# Reading a Nanobody Interface, One Replacement at a Time

The target is a DUF4258 domain-containing protein from bacteria, and the binder is a nanobody. Residues are numbered sequentially along each chain shown.

Target sequence: MLSSLLKAKSLIHFDFYQDGDSGKRHIAKHNVTLEEINEFFNDSVFFEKQRQDKSFIAYSRLKSGRCLKVIYRKLSKANYFIITAFDLEDLYMIQLLDKEIQ

Starting design: DVQLVESGGGLVQPGGSLRLSCAASGDVFSIKLMGWYRQAPGKQRELVATIFRNGNNAYADSVKGRFTISRDNAKNTVYLQMNSLRPEDTAVYYCNATLDFRSDNSEFYWGQGTLVTVSS

Backbone model:
Amino acid sequence: MLSSLLKAKSLIHFDFYQDGDSGKRHIAKHNVTLEEINEFFNDSVFFEKQRQDKSFIAYSRLKSGRCLKVIYRKLSKANYFIITAFDLEDLYMIQLLDKEIQ
Amino acid sequence: DVQLVESGGGLVQPGGSLRLSCAASGDVFSIKLMGWYRQAPGKQRELVATIFRNGNNAYADSVKGRFTISRDNAKNTVYLQMNSLRPEDTAVYYCNATLDFRSDNSEFYWGQGTLVTVSS
Repeated sequence: MLSSLLKAKSLIHFDFYQDGDSGKRHIAKHNVTLEEINEFFNDSVFFEKQRQDKSFIAYSRLKSGRCLKVIYRKLSKANYFIITAFDLEDLYMIQLLDKEIQ
Repeated sequence: DVQLVESGGGLVQPGGSLRLSCAASGDVFSIKLMGWYRQAPGKQRELVATIFRNGNNAYADSVKGRFTISRDNAKNTVYLQMNSLRPEDTAVYYCNATLDFRSDNSEFYWGQGTLVTVSS
């Protein structure tokens, strides 16, 4: 079961884990853009689960129809450090998202 | 398996400095990132700073500009330099090592903690 269904109440800003060789955001390996991350947290409804190291996993479907899984840490209430993000492929999770968001 | 040993905690006056160390042993090659966390009495454990194997790092906003995380790969040791300490920094500080950050089944290892007290 998802921990909670969330929509941000205030604008969230992002820092990103970068690949050492390229200096590019790690999310670029999965063709995930800053615009998609911004939509995910600031313009969508998402589910969030906290892990044992106090990091978070979140899930949402973007307006494009793309379902993402995002792994991040909260540096403050309004600043998130994005470690990675990629396409959500868990069909159960996708069905749950579609049921709860629509 | 990974073992983590923190050291360097103590009593310090406001405005003072401390340097924490976390020595890792065991399967150190598998560690993807390490971090410092802290827990004040009656509060949840919170992230302070993290550092990846490639040197990339991030800080909680409450410590940014005052704390610096660094690593010595030859010693498998991560440090937290804490400057301009405040009473609200008082907590037990824990080191964490993460072997995989992508999976719901990621392996996490914690140290035993080192106490930092900031008091007049």

Every structure and every binding outcome below comes from a structure prediction model, not from a measurement.

## CDR2 and the target's Tyr17

Q: Two CDR2 residues of the binder change together, Phe52 to Ser and Asn56 to Tyr. How does this design compare with the starting design, the first incumbent?

A: It is inferior by the score, and the starting design stays the incumbent. Phe52 packs against the target's Tyr17, Phe81 and Ile83; Ser52 keeps only Tyr17. Asn56 uses its side chain to hydrogen-bond the backbone of the target's Gln18, and Tyr56 merely packs on that residue. Binder Tyr37 also loses its contacts with the target's Asp53 and Lys54. A likely reason is that small, polar Ser fills less of the greasy surface than Phe, though the pair cannot be separated.

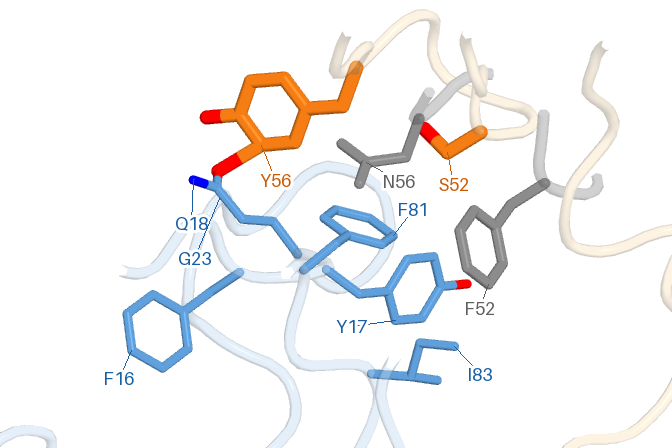
Close-up of Phe52 to Ser and Asn56 to Tyr, with old side chains in gray, new ones in orange, and the target's Phe16, Tyr17, Gln18, Gly23, Phe81 and Ile83 in blue. These views use one predicted model apiece and draw its polar contacts as dashes; the text follows the consensus of the predictions, so the two can differ.

## CDR1 and CDR3

Q: What follows when Phe29 in CDR1 becomes Ser and Arg102 in CDR3 becomes Phe?

A: This design is expected to reduce affinity, so the incumbent is unchanged. Position 29 has no lasting contact with the target before or after. Arg102 makes only marginal contacts, whereas Phe102 packs on the target's His26, Ile83 and Thr84. Elsewhere, binder Tyr37 and Trp110 stop packing on the target's Asp53, and Phe52 leaves Ile83. Those losses may outweigh the new contacts, but the model does not show which replacement is responsible.

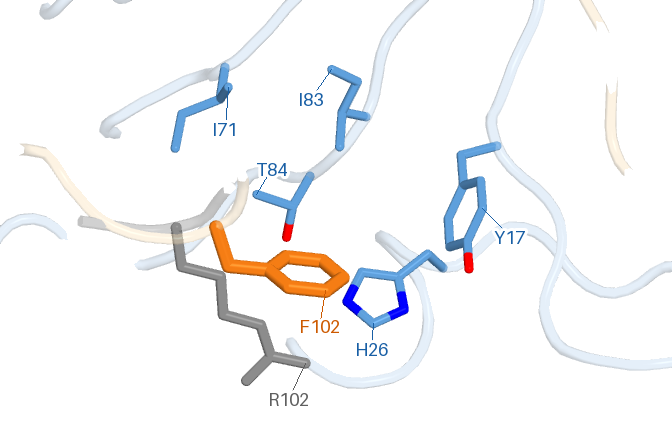
Close-up of Arg102 to Phe, with the target's Tyr17, His26, Ile71, Ile83 and Thr84.

Q: And if Arg102 to Phe is made alone in the starting design?

A: By the score it is again inferior, and the incumbent stands. Phe102 now packs only on the target's Thr84, in place of Arg102's faint contacts around Arg51, Lys69, Ile71, Thr84 and Phe86. Binder Tyr37 again loses its packing on Asp53. In this setting the aromatic ring seems to find few partners, which may be why it does not pay.

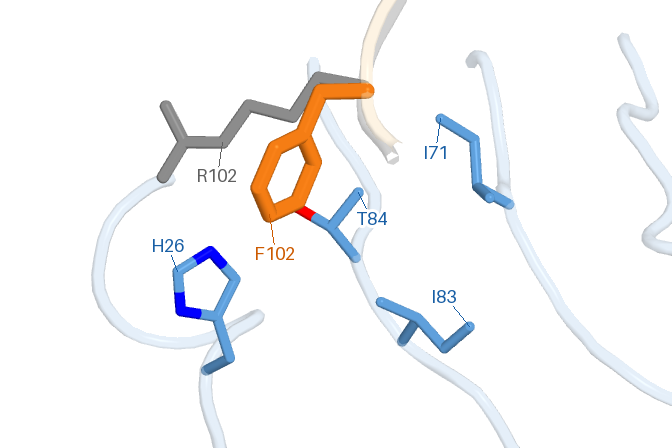
Close-up of Arg102 to Phe as a single replacement, with the target's His26, Ile71, Ile83 and Thr84.

## CDR2 beside the target's Phe81

Q: Phe52 becomes Ile, with nothing else altered. What does the prediction say?

A: The replacement is expected to reduce affinity greatly, and the incumbent holds. The model cannot place this variant on the target with confidence, so there are no new contacts to compare with Phe52's packing on the target's Tyr17, Phe81 and Ile83. Ile is greasy too but lacks an aromatic ring, which may matter beside Tyr17 and Phe81.

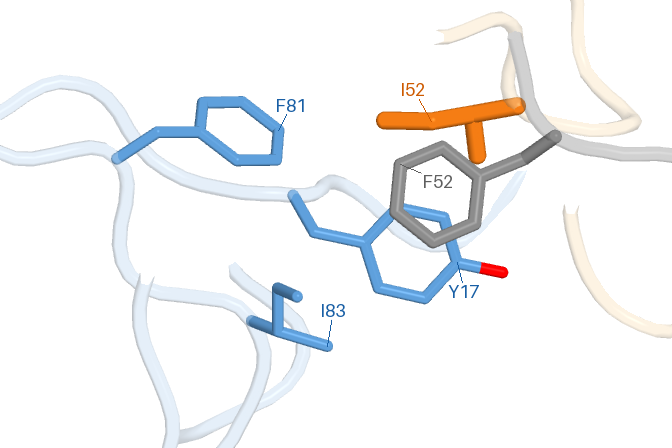
Close-up of Phe52 to Ile, the variant laid onto the earlier design's pose, with the target's Tyr17, Phe81 and Ile83.

Q: How does a design with Phe52 to Val and Tyr59 to Gln, both in CDR2, fare against the same incumbent?

A: The two are about level by the score, and the incumbent is kept. Val52 packs only on the target's Tyr17, while position 59 stays at the edge of Leu75 either way. Binder Tyr37 loses Asp53 and Lys54, but Leu33 gains Tyr17, Thr50 gains Phe81 and Ala58 gains Leu75. These gains may offset the losses. The result also cautions against treating an aromatic ring at position 52 as a strict requirement.

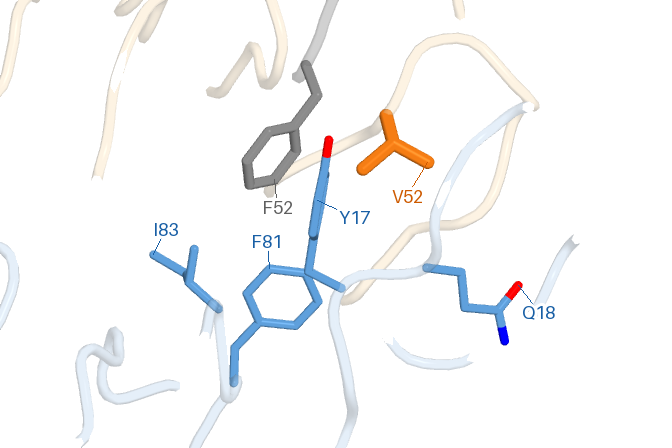
Close-up of Phe52 to Val, with the target's Tyr17, Gln18, Phe81 and Ile83.

Q: Asn56 in CDR2 becomes Gln. Does one extra carbon in the side chain matter?

A: This design is superior by the score and becomes the incumbent, carrying Gln56 forward. Asn56 hydrogen-bonds the backbone of the target's Gln18; Gln56 bonds the backbones of both Phe16 and Gln18, and still packs on Tyr17. Gln's longer reach with the same polar group plausibly explains the gain. It comes even though binder Lys64 loses a salt bridge with the target's Asp15.

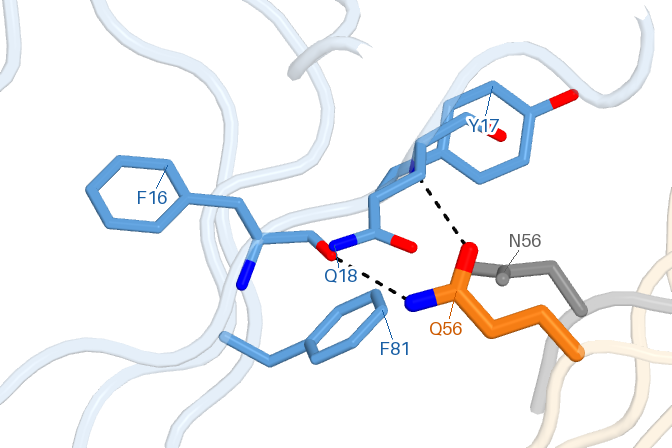
Close-up of Asn56 to Gln, with the target's Phe16, Tyr17, Gln18 and Phe81.

## CDR2 and CDR3 together

Q: Starting from the Gln56 design, Gln56 becomes Glu and CDR3's Ser106 becomes Asp. What is the outcome?

A: Affinity is expected to fall sharply, and the incumbent remains. The variant has no reliable modelled placement, so its contacts cannot be read. In the incumbent, Gln56 bonds the backbones of the target's Phe16 and Gln18, and Ser106 hydrogen-bonds the target's Asp53. An acid at 106 could set negative charge against negative charge there, but the two replacements are not separated.

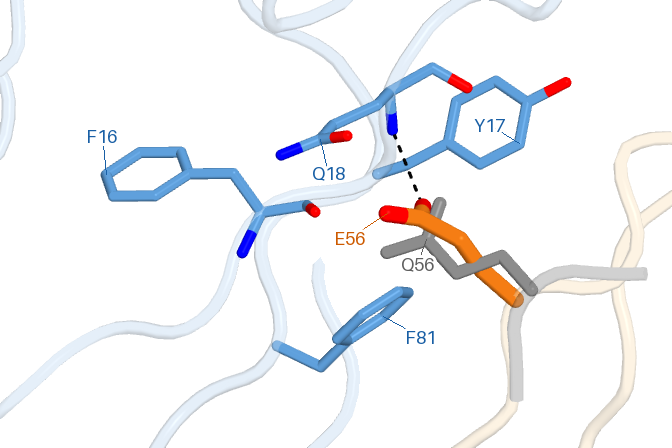
Close-up of Gln56 to Glu, with the target's Phe16, Tyr17, Gln18 and Phe81.

Q: In CDR3, Thr98 becomes Asn and Phe101 becomes Ile. How does the pair compare?

A: The pair is expected to enhance affinity, and this design is the new incumbent. Thr98 only grazes the target's Arg73, whereas Asn98 hydrogen-bonds both Asp53 and Arg73. Ile101 keeps its backbone hydrogen bond to the target's Arg51 but gives up Phe101's packing on Ile83. Asn98's polar side chain suits these charged neighbours and may drive the gain, though the two changes are tested only together.

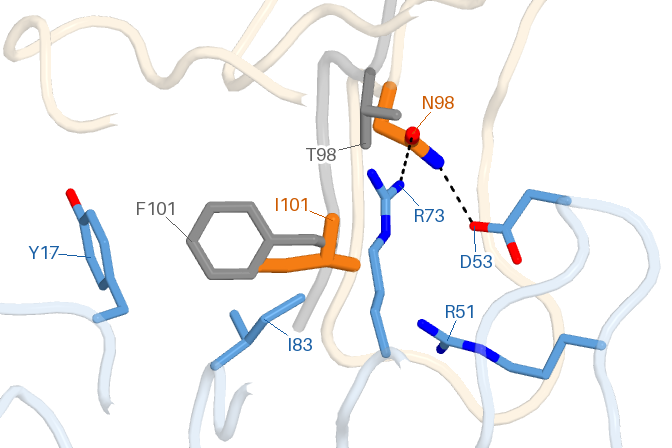
Close-up of Thr98 to Asn and Phe101 to Ile, with the target's Tyr17, Arg51, Asp53, Arg73 and Ile83.

Q: What if Tyr59 in CDR2 becomes Phe and Ser106 in CDR3 becomes Glu?

A: The design is inferior by the score, leaving the incumbent in place. Position 59 still only grazes the target's Leu75. Glu106 gives up Ser106's bond to the target's Asp53, packs on Arg51 and hydrogen-bonds the backbone of Gln52. Meanwhile Gln56 loses the Phe16 backbone and Asn98 loses Arg73. Acidic Glu near Asp53 may be unwelcome, but the paired change leaves this open.

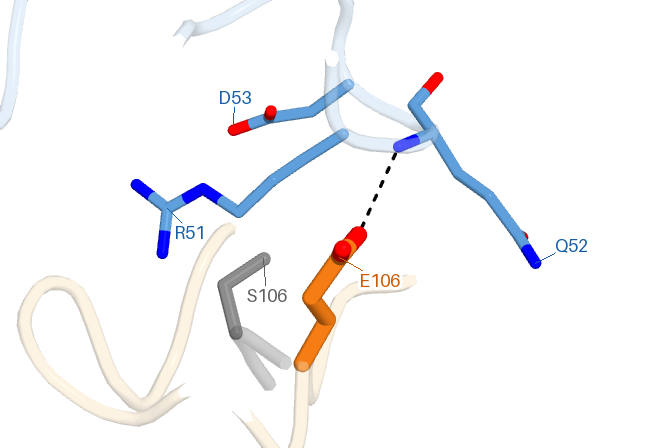
Close-up of Ser106 to Glu, with the target's Arg51, Gln52 and Asp53.

Q: Phe108, also in CDR3, becomes Leu on its own. What changes?

A: Predicted affinity drops by a large margin, and the incumbent survives. Leu108 packs on the same target residues as Phe108, Gln52 and Asp53. Around it, Asn98 loses Arg73, Ser106 loses Asp53 and Trp110 loses Lys54, while Tyr37 regains Asp53. The missing aromatic ring is a plausible cause, although the contacts at position 108 itself do not reveal it.

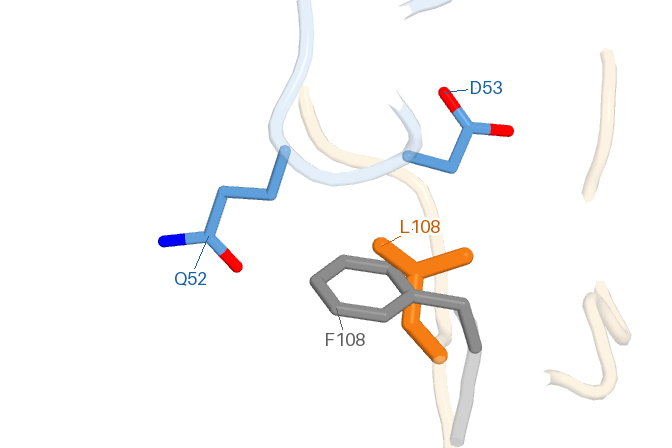
Close-up of Phe108 to Leu, with the target's Gln52 and Asp53.

Q: Gln56 becomes Ile and Ser103 becomes Gln. Where does this leave the design?

A: It is far inferior by the score, so the incumbent continues. Ile56 still packs on the target's Tyr17 but loses both hydrogen bonds to the backbones of Phe16 and Gln18. Position 103 keeps its own backbone hydrogen bond to the target's Arg51. Ile's side chain cannot hydrogen-bond, which probably contributes, though Gln103 may also play a part.

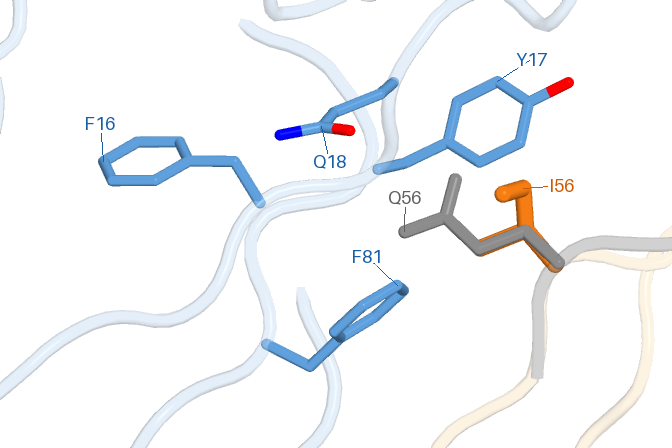
Close-up of Gln56 to Ile, with the target's Phe16, Tyr17, Gln18 and Phe81.

## CDR2 at the target's Leu75 and Phe81

Q: Ala58 becomes Asn. How does this single replacement score?

A: It is expected to reduce affinity, and the incumbent is retained. Ala58 packs on the target's Phe81; Asn58 touches both Phe81 and Leu75. Yet Gln56 loses the Phe16 backbone, Asp61 loses its backbone pairing with Leu75, and Leu47 leaves Arg73. A polar side chain against two greasy residues is a plausible mismatch, despite the added contact.

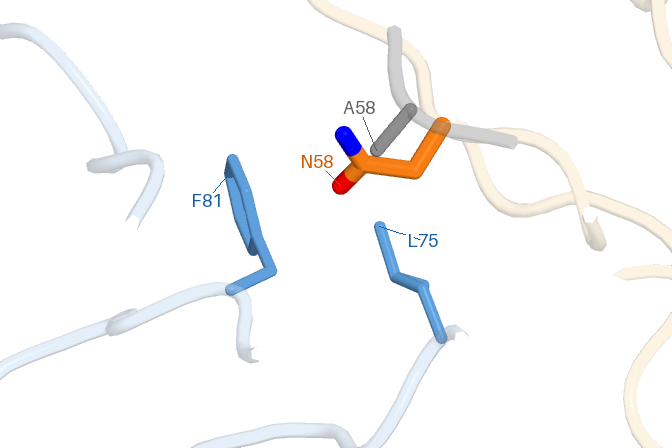
Close-up of Ala58 to Asn, with the target's Leu75 and Phe81.

Q: Ala58 becomes Pro while CDR3's Ser106 also becomes Pro. What is the verdict?

A: This design is superior by the score and takes over as the incumbent, with Pro58 and Pro106. Pro58 stays packed on the target's Phe81. Pro106 trades Ser106's hydrogen bond with Asp53 for packing on Arg51, and Gln56 loses the Phe16 backbone. Nonpolar Pro58 is at home beside Phe81, but the contacts do not explain the improvement, nor which proline brings it.

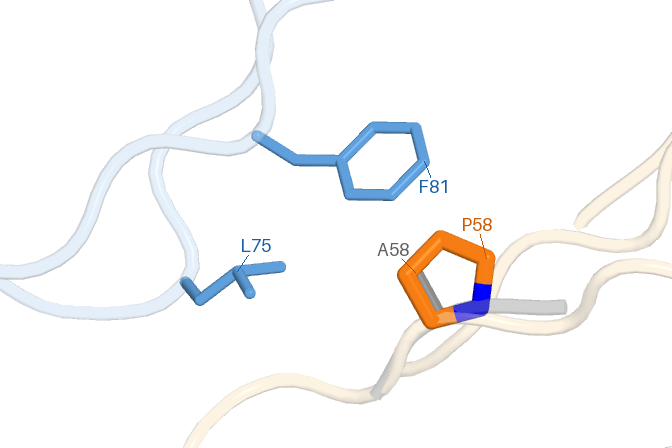
Close-up of Ala58 to Pro, with the target's Leu75 and Phe81.

Q: With both prolines in place, Phe52 becomes Pro and Phe108 becomes Tyr. What happens?

A: Affinity is expected to fall heavily, and the incumbent is unchanged. Pro52 keeps the target's Tyr17 but loses Phe81 and Ile83. Tyr108 packs on Gln52 and Asp53, just as Phe108 does. Thr50 loses its bond to Arg73, and Asn54 loses Tyr17. Pro is smaller than Phe and probably covers the greasy patch less well, though Tyr108 could also contribute.

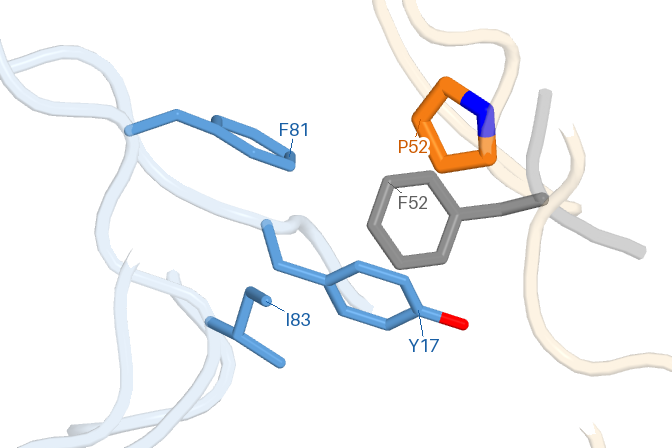
Close-up of Phe52 to Pro, with the target's Tyr17, Phe81 and Ile83.

## CDR3 and CDR2 around the target's Ile83

Q: Two CDR3 residues change, Asn96 to Val and Ile101 to Lys. How does the design rank?

A: It is far inferior by the score, and the incumbent stays. Ile101 packs on the target's Ile83 and hydrogen-bonds Arg51 through its backbone; Lys101 holds neither contact. Asn96's slight contacts with Asp53 and Arg73 also vanish with Val96. A charged Lys is a poor match for greasy Ile83, which likely hurts, but Val96 is not ruled out as a cause.

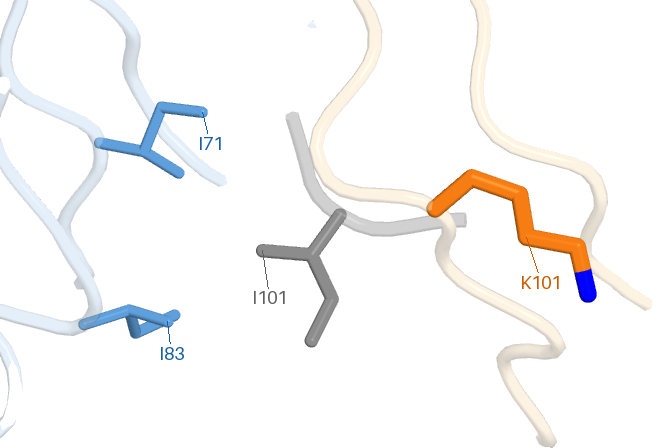
Close-up of Ile101 to Lys, with the target's Ile71 and Ile83.

Q: Phe52 and Pro58, both in CDR2, each become Leu. Is the result any different?

A: The predicted loss of affinity is large, and the incumbent holds. Leu52 keeps the target's Tyr17 and Phe81 but not Ile83. Leu58 stays on Phe81 and adds Asp15. Asn54 loses Tyr17, while Arg102 gains His26. Leu52 lacks Phe's ring, a possible reason, but the shared change prevents a firm assignment.

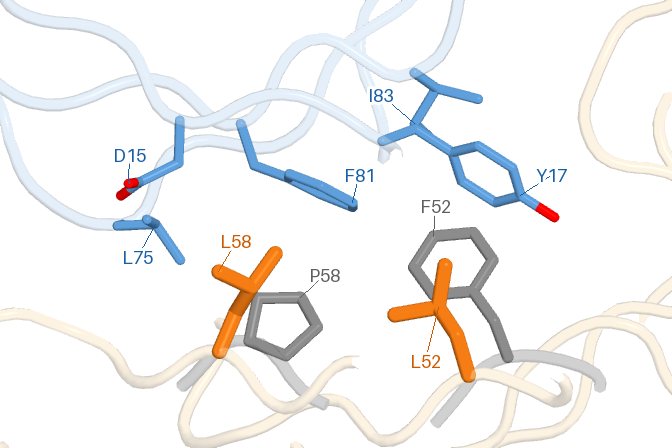
Close-up of Phe52 to Leu and Pro58 to Leu, with the target's Asp15, Tyr17, Leu75, Phe81 and Ile83.

Q: Thr50 in CDR2 becomes Ala, and Arg102 in CDR3 becomes Phe. How does this pair compare with the incumbent?

A: It is expected to enhance affinity and replaces the incumbent. Thr50's hydrogen bond to the target's Arg73 disappears with Ala50. Arg102 packs on Phe86, while Phe102 packs on Tyr17, His26, Ile83 and Thr84. Ile101 also gains Tyr17, and Gln56 regains the Phe16 backbone. The aromatic side chain suits this largely greasy and aromatic pocket, a likely contributor. Since Phe102 is inferior in the starting design, its value appears to depend on its surroundings, and Ala50's share is unknown.

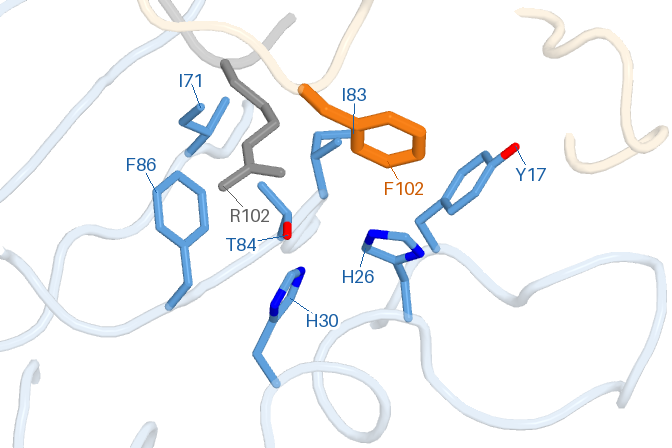
Close-up of Arg102 to Phe, with the target's Tyr17, His26, His30, Ile71, Ile83, Thr84 and Phe86.

## The complete interface

The last incumbent is the overall best, and its predicted affinity is far superior to the starting design's. It carries Ala50, Gln56, Pro58, Asn98, Ile101, Phe102 and Pro106.

Final design: DVQLVESGGGLVQPGGSLRLSCAASGDVFSIKLMGWYRQAPGKQRELVAAIFRNGQNPYADSVKGRFTISRDNAKNTVYLQMNSLRPEDTAVYYCNANLDIFSDNPEFYWGQGTLVTVSS

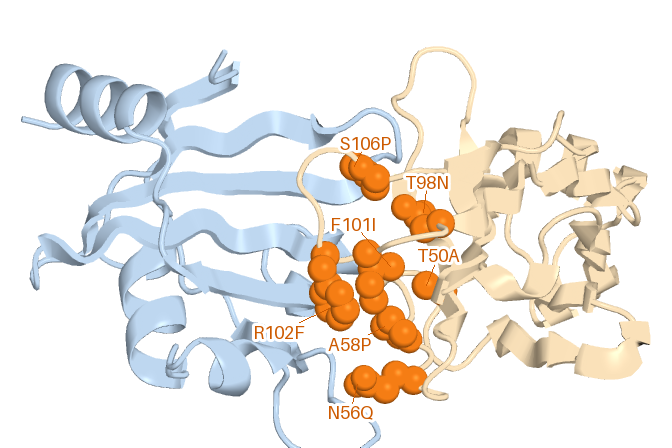
The whole final complex, with the target in pale blue, the binder in pale orange, and the side chains that differ from the start as orange spheres.

## What this target wants from a binder

The predictions favor a greasy, partly aromatic centre. Binder Phe52, Ile101 and Phe102 gather around the target's Tyr17 and Ile83, with Phe52 also reaching Phe81. At position 52, Phe is the safest choice: Ile alone is far inferior, and Ser, Pro and Leu fail in pairs. Val, paired with Gln59, is about level, so the preference is not absolute. At 101, a nonpolar residue looks better than Lys. At 102, Phe is worth trying only with its surroundings in mind.

Around this centre, they favor polar side chains with enough reach. Gln56 has the clearest support, bonding the backbones of the target's Phe16 and Gln18; Tyr, Glu and Ile there all appear in inferior pairs. Asn98 suits the charged neighbourhood of Asp53, though its gain arrives together with Ile101.

Position 58 faces Leu75 and Phe81. Polar Asn is inferior there, and Pro belongs to a superior pair. Leu belongs to a far inferior one, so being greasy is not enough by itself.

Near the target's Arg51, Gln52 and Asp53, keep Phe108: Leu alone is greatly inferior, and Tyr is untested alone. At 106, Pro is found in a superior pair, while Asp and Glu are found in inferior ones, so acids beside Asp53 are best avoided.

Finally, binder Asp104 forms a salt bridge with the target's Lys69, and Asp61 bonds Ser76 and Asn79. Neither is varied here, so keeping them is sensible caution, not a tested rule.